# Mutating a nanobody against a PemK/MazF family toxin

The target is a type II toxin-antitoxin system PemK/MazF family toxin from Nonomuraea.

Target sequence: MRVIQGEIWLADLGDPTGREQGFRRPVLVVSNDGFNTATPVKIVVPLTTTNRGWDNHISVSCDGTGLEKPSWAMVEHVRSVSAQRFTRRIGIAPDEVVREIIDWLTDAL

Starting nanobody, numbered sequentially along the chain: DVQLVESGGGLVQPGGSLRLSCAASESIFRSFMMAWYRQGPGEQRELVAVIILKDNTYYADSVKGRFTISRDNAKNMVYLLMSNLRPEDTAVYYCNRGHEDPWGQGTQVTVSS

Computed backbone of the complex, before any changes:
Amino acid sequence: MRVIQGEIWLADLGDPTGREQGFRRPVLVVSNDGFNTATPVKIVVPLTTTNRGWDNHISVSCDGTGLEKPSWAMVEHVRSVSAQRFTRRIGIAPDEVVREIIDWLTDAL
Amino acid sequence: DVQLVESGGGLVQPGGSLRLSCAASESIFRSFMMAWYRQGPGEQRELVAVIILKDNTYYADSVKGRFTISRDNAKNMVYLLMSNLRPEDTAVYYCNRGHEDPWGQGTQVTVSS
Repeated sequence: MRVIQGEIWLADLGDPTGREQGFRRPVLVVSNDGFNTATPVKIVVPLTTTNRGWDNHISVSCDGTGLEKPSWAMVEHVRSVSAQRFTRRIGIAPDEVVREIIDWLTDAL
Repeated sequence: DVQLVESGGGLVQPGGSLRLSCAASESIFRSFMMAWYRQGPGEQRELVAVIILKDNTYYADSVKGRFTISRDNAKNMVYLLMSNLRPEDTAVYYCNRGHEDPWGQGTQVTVSS
């Protein structure tokens, strides 16, 4: 499965036990394309439709991205996710948005 | 360009330990992810470990529980502590900022059977 930096995928982030439903949430891929091609996991930031007004929640417009609602990337929740948990490609964010998210990630160090 | 220099490899007996080091020519403090890869004889380069930010880590199943990735931003260093080494761990080991940099020379780890 081909996954590209900046793509937005619906991912099952929850516990896959039989009694608990997976927690499905859009995620934005922040790992670079060399990493994405060479590895079975992707580094992603989950998106929310809830605007909490926090500086580390980066706006991701629904215009041109495939999202149905304005969304925010919760950079504090960056994580590795197996590509097997990706269920549907939603779209892709502009490079400017991806760079802003990565800048926030590097600023958190 | 950031240049990455791997060191700390060598010949070790099965069950032994090594600590690999990755030195950067400039600050890697601002890089949100660092990774170790390895390439065995006749094999493709494969991911071994990733560190995201300060302490969020991922490991390949083949090394989980035996290898530990860490970073020291003040020293511009990334480490891979390898324990309980096996012949299958024999490879040239490389570090990279998630495949963004030119590959360095790597450091050879040989686990004698």

Every structure and outcome here reflects a computed view of the interface, and none is a laboratory measurement.

## G98N

Swap in G98N and the nanobody ends up a stronger predicted binder than the starting design. In CDR3, G98 hydrogen-bonds through its backbone to target N32. Asparagine keeps that bond and also rests against N32. Glycine has no side chain to offer, so the gain plausibly comes from extra contact with a polar neighbour. This mutant becomes the working design.

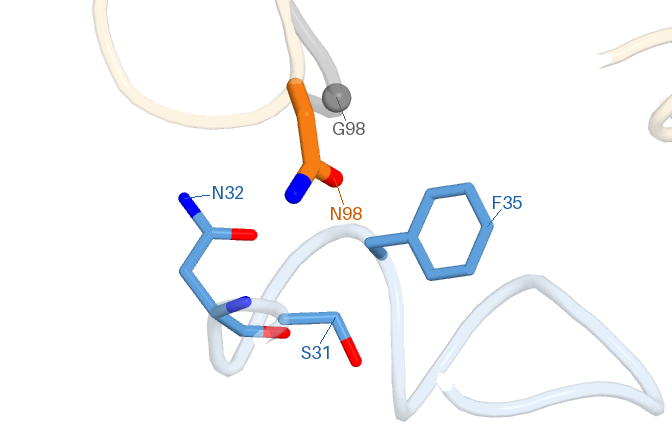
G98N beside target S31, N32 and F35, with the old side chain in gray, the new one in orange and the target's residues in blue. The close-ups each come from a single predicted structure, whose polar contacts are dashed; a bond that most other predictions lack is treated as absent in the text.

## F32I

In this binder, F32I reduces predicted binding. The ring of F32, in CDR1, sits against a hydrophobic patch formed by target V30, I43, I102 and L105. Isoleucine keeps V30 and L105 but loses I43 and I102, while binder I52 picks up a contact with target S80. The new side chain is still hydrophobic, but it seems too small to span the patch. F32 stays.

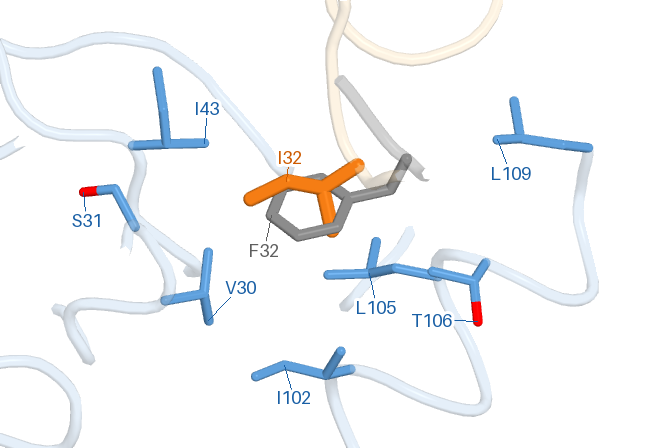
F32I among target V30, I43, I102 and L105.

## K54D/Y58V

With K54D/Y58V, predicted binding comes out far weaker than for the working design. Both positions lie in CDR2. K54 only grazes target A108 and L109, and aspartate, which reverses the charge, just brushes L109. Y58 lies against target V41, a contact that the shorter valine gives up for a glancing touch on target S80.

Losing the tyrosine ring is the more visible change, but the mutations arrive together and the cost cannot be assigned to either alone. Neither is kept.

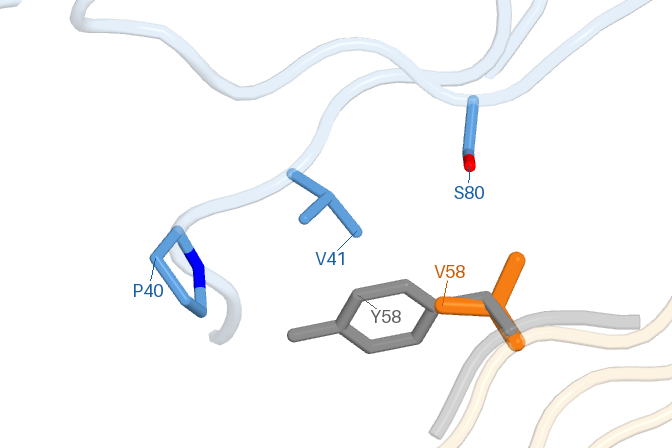
Y58V with target P40, V41 and S80.

## V50L/N56I

V50L/N56I yields a binder predicted to grip the target far more firmly than the working design does. In CDR2, V50 contacts target F35, and the longer leucine reaches both F35 and I43. N56 hydrogen-bonds to the backbone of target V78, whereas isoleucine has no polar group on its side chain and only skims that residue. Elsewhere, binder L47 loses target F35, binder L53 loses target V78, and binder N98 loses its backbone hydrogen bond to target N32.

Better filling of the hydrophobic space by F35 and I43 is a reasonable guess, but the contacts do not readily explain so large a gain, and neither mutation is tested alone. Both enter the working design, joining G98N.

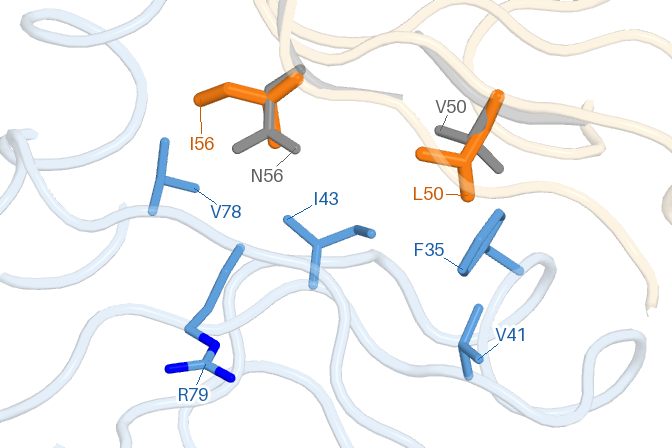
V50L/N56I with target F35, V41, I43, V78 and R79.

## F32L

Swap in F32L and the nanobody ends up a weaker predicted binder. Leucine holds on to target V30, I43 and L105, but misses I102, which phenylalanine reaches. Binder R30 gains hydrogen bonds to the backbone of target T106 and L109, and binder N98 recovers its backbone bond to target N32 while no longer resting against it.

The added hydrogen bonds do not make up the difference. As with isoleucine, I102 drops out, which suggests that the reach of the aromatic ring matters. The working design keeps F32.

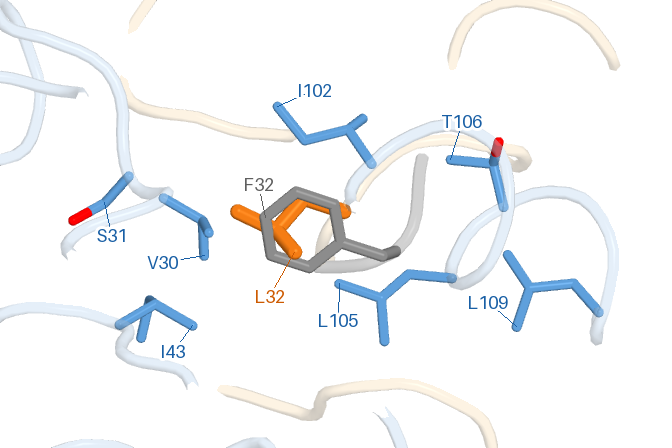
F32L and the surrounding target residues, including V30, I43, I102 and L105.

## S31P

In this binder, S31P leaves predicted binding about the same. Serine and proline at this CDR1 position both make only marginal contact with target L109, but the surroundings shift. Binder R71 and N73 now lean on L109, and binder N98 forms a backbone-to-backbone hydrogen bond with target F35. In exchange, binder F32 loses target V30 and I43, and binder M33 also loses I43.

Proline restricts the backbone and may reseat the loop, with gains and losses roughly cancelling. The mutation is not carried forward.

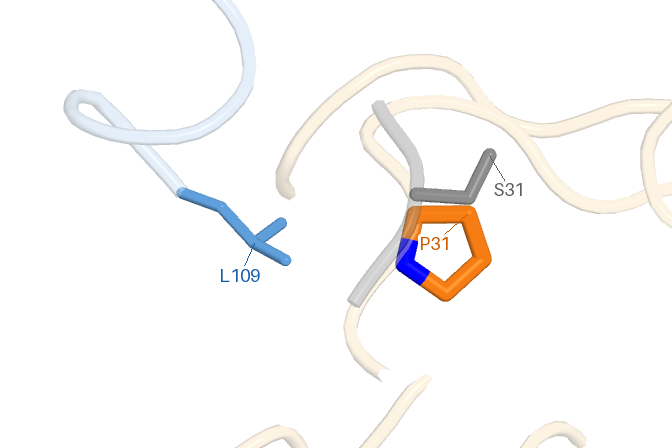
S31P next to target L109.

## M33F

With M33F, predicted binding comes out stronger than for the working design. M33, in CDR1, lies against target F35 and I43, and phenylalanine has the same partners. The backbone hydrogen bond from binder N98 to target N32 also returns.

A rigid aromatic ring may fit this hydrophobic surface more snugly than flexible methionine, particularly beside the ring of target F35. M33F joins the working design.

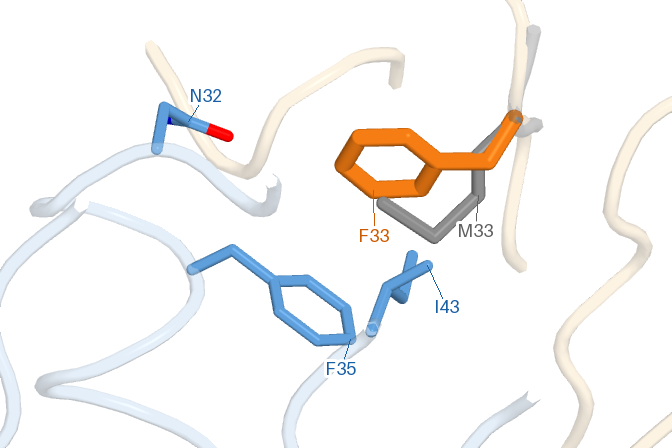
M33F with target N32, F35 and I43.

## I52L

I52L yields a binder expected to hold the target far less firmly than the working design. I52, in CDR2, nestles against target I43, V78 and R79. Leucine keeps I43 and V78 but loses R79, and neighbouring binder L53 comes away from target L105.

Leucine matches isoleucine in size and is similarly hydrophobic, so shape is the likely issue. Isoleucine branches closer to the backbone, which may seat both this side chain and the adjoining loop. I52 is retained.

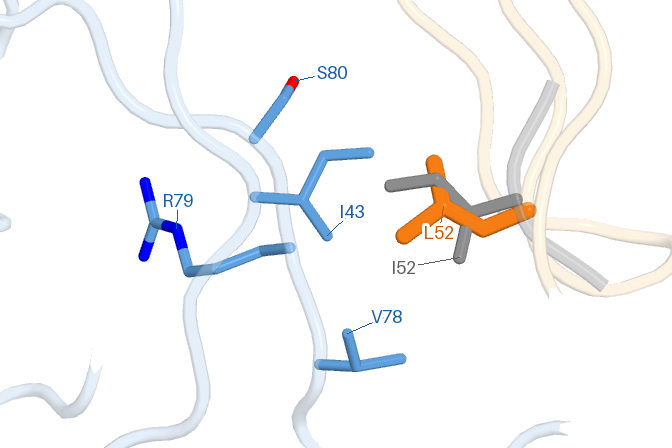
I52L with target I43, V78, R79 and S80.

## D55R

Swap in D55R and the nanobody is predicted to end up a weaker binder. D55, in CDR2, has no consistent contact with the target, while arginine reaches over to hydrogen-bond with the backbone of target V78.

That added bond does not explain the decline. Aspartate may help shape the CDR2 turn, or a positive charge may be unwelcome near target R79, but both ideas are conjecture. D55 stays.

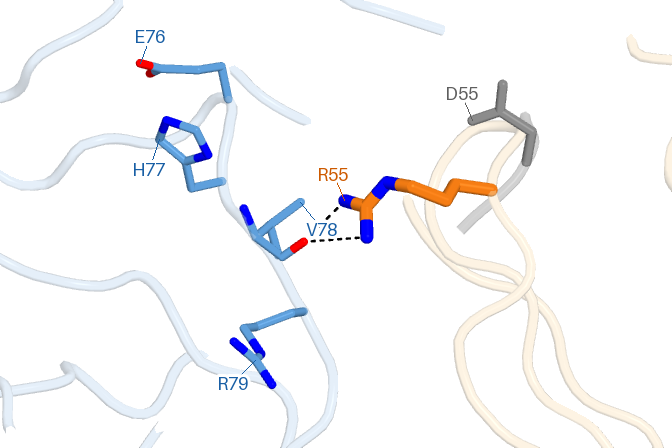
D55R near target E76, H77, V78 and R79.

## S31K

In this binder, S31K lowers predicted binding. Lysine, like serine, only grazes target L109, so its length and charge bring no new partner. Over in CDR3, binder H99 loses its contact with target G34. This could reflect a small shift in how the nanobody sits, although the link to the mutation is unclear. The working design is unchanged.

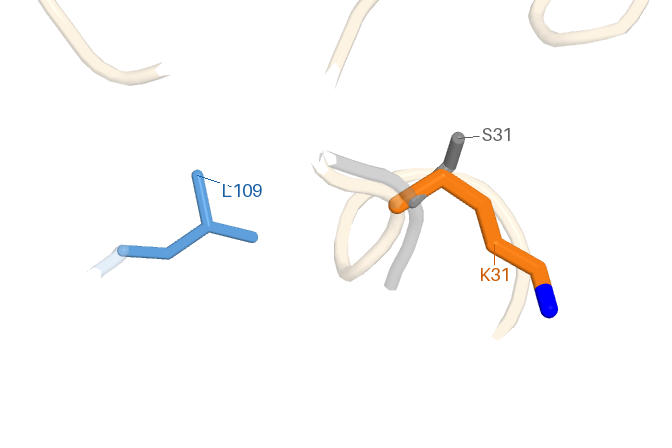
S31K next to target L109.

## F32V

With F32V, modelled binding comes out weaker than for the working design. Where phenylalanine covers target V30, I43, I102 and L105, valine reaches only L105. Binder L53 gains a contact with target L109, which does not compensate.

Isoleucine, leucine and valine all fall short here, so hydrophobic character alone appears insufficient without the breadth of the ring. F32 remains.

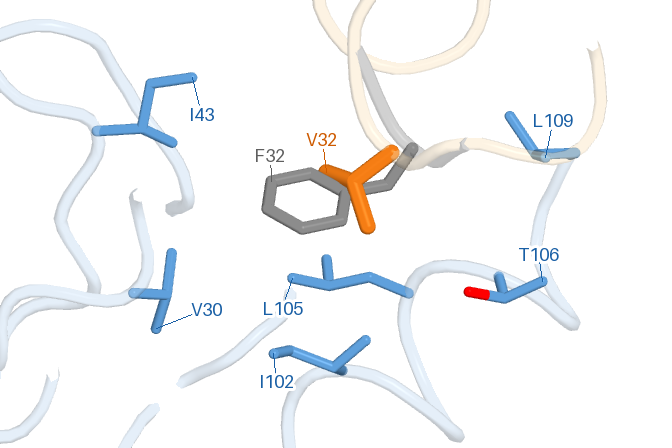
F32V with target V30, I43, I102, L105 and L109.

## I52Y

I52Y yields a binder whose predicted grip is far looser than that of the working design. Isoleucine fits against target I43, V78 and R79. With tyrosine, the nanobody cannot be placed reliably on the target, so no new contacts can be read.

A bulky ring with a polar hydroxyl probably does not fit this site. Together with I52L, the result points to a narrow shape requirement. The mutant is set aside.

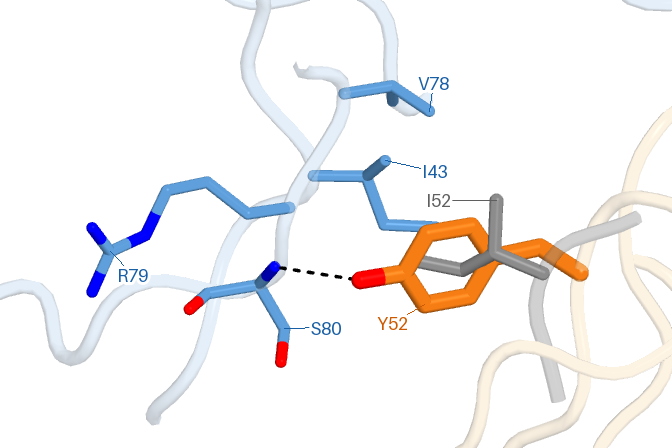
I52Y with target I43, V78, R79 and S80.

## F33R

Swap in F33R and the nanobody ends up a far weaker predicted binder. F33 rests on target F35 and I43, whereas the arginine mutant has no trustworthy binding arrangement.

Methionine and phenylalanine both offer this surface a nonpolar side chain. Arginine would presumably have to shed water from its charged group to lie there, with little in return. The working design keeps F33.

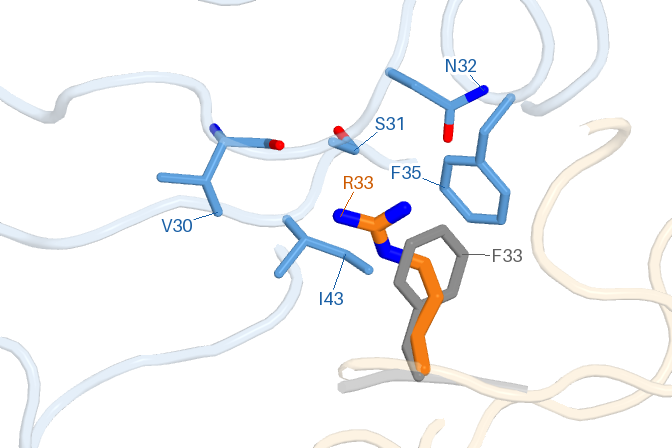
F33R, overlaid on the working design's pose, with target N32, F35 and I43.

## L50S

In this binder, L50S sharply reduces predicted binding. Leucine bridges target F35 and I43. With serine, the modelled complex is too uncertain for contacts to be assigned.

A small polar side chain would likely leave this hydrophobic space unfilled. The result supports an important role for position 50, though it does not show how much of the earlier V50L/N56I gain belongs to leucine. L50 stays.

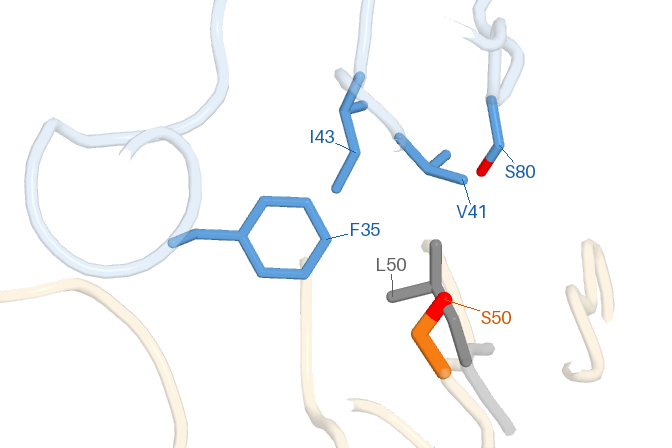
L50S with target F35, V41, I43 and S80.

## S31A

With S31A, predicted binding comes out weaker than for the working design. Alanine brushes target L109 just as serine does, and no other contact changes, so the contacts leave this result unexplained.

An effect on the conformation of CDR1 is possible: the serine hydroxyl, or the rigidity of proline in an earlier design, might steady the loop in a way that alanine and lysine do not. Binder S31 is retained.

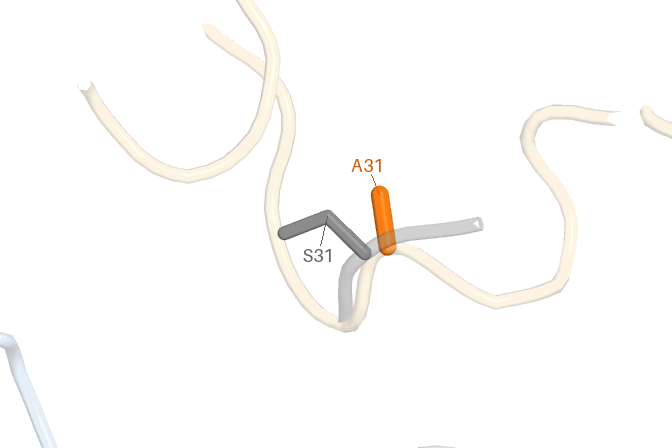
S31A, with no target residue close enough to be drawn.

## L50K

L50K yields a binder predicted to grip the target far less firmly than the working design. Leucine lies against target F35 and I43, while the lysine mutant settles into no dependable position on the target.

Lysine has the length that serine lacks, but it ends in a charge. Taken together, these mutants suggest that the site needs a nonpolar side chain and that reach alone is not enough. L50 remains.

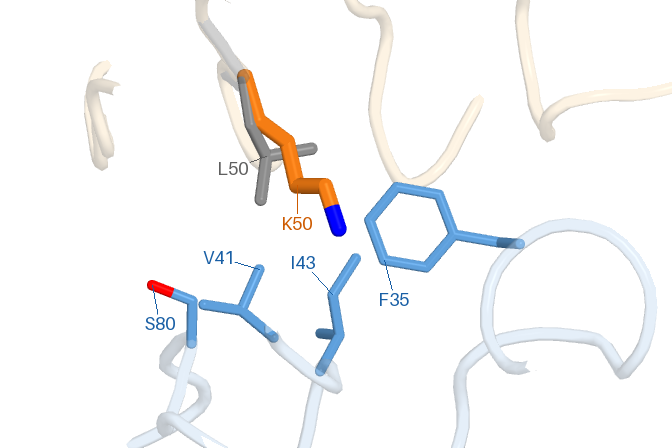
L50K, overlaid on the working design's pose, with target F35, V41, I43 and S80.

## M33F/V50L/N56I/G98N

The best design overall carries M33F/V50L/N56I/G98N. It is predicted to bind far more strongly than the starting nanobody, and its interface is modelled with confidence.

Final sequence: DVQLVESGGGLVQPGGSLRLSCAASESIFRSFFMAWYRQGPGEQRELVALIILKDITYYADSVKGRFTISRDNAKNMVYLLMSNLRPEDTAVYYCNRNHEDPWGQGTQVTVSS

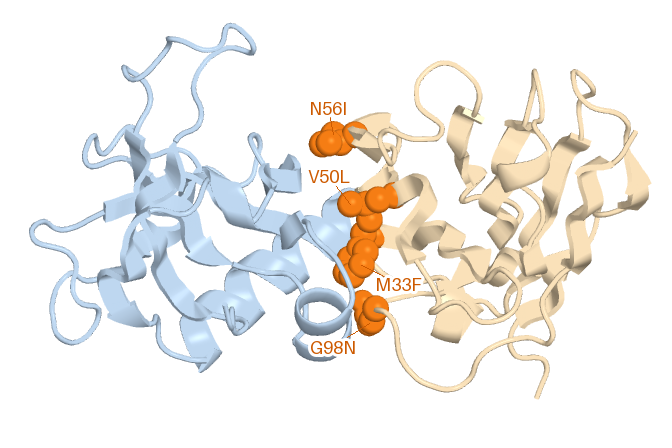
The whole final complex, with the target in pale blue, the binder in pale orange and the side chains that differ from the start as orange spheres.

## What this target wants from a binder

The predictions favor closely fitted hydrophobic side chains at binder positions 32, 33, 50 and 52, all converging on target I43. Position 32 does best with phenylalanine, which also spans target V30, I102 and L105. Phenylalanine at 33 and leucine at 50 share target F35 and I43. Position 52 prefers isoleucine, whose contacts extend to target V78 and R79.

Around this core, the predictions favor asparagine over glycine at 98, where it rests on target N32 and hydrogen-bonds to it through the backbone. Binder H99 covers target G34, F35 and A38, binder L47 meets target T39, binder L53 meets target L105, and binder R30 hydrogen-bonds to the backbone of target T106. Binder Y58, on target V41, and binder I56 are reasonable to keep, although each is changed only alongside another mutation.

The predictions disfavor smaller aliphatic residues at 32, arginine at 33, serine or lysine at 50, leucine or tyrosine at 52, and the K54D/Y58V pair. At the edge of the interface, no tested replacement for binder S31 or D55 helps. An extra hydrogen bond is no guarantee of stronger predicted binding, so preserving the fit of the nonpolar core comes first.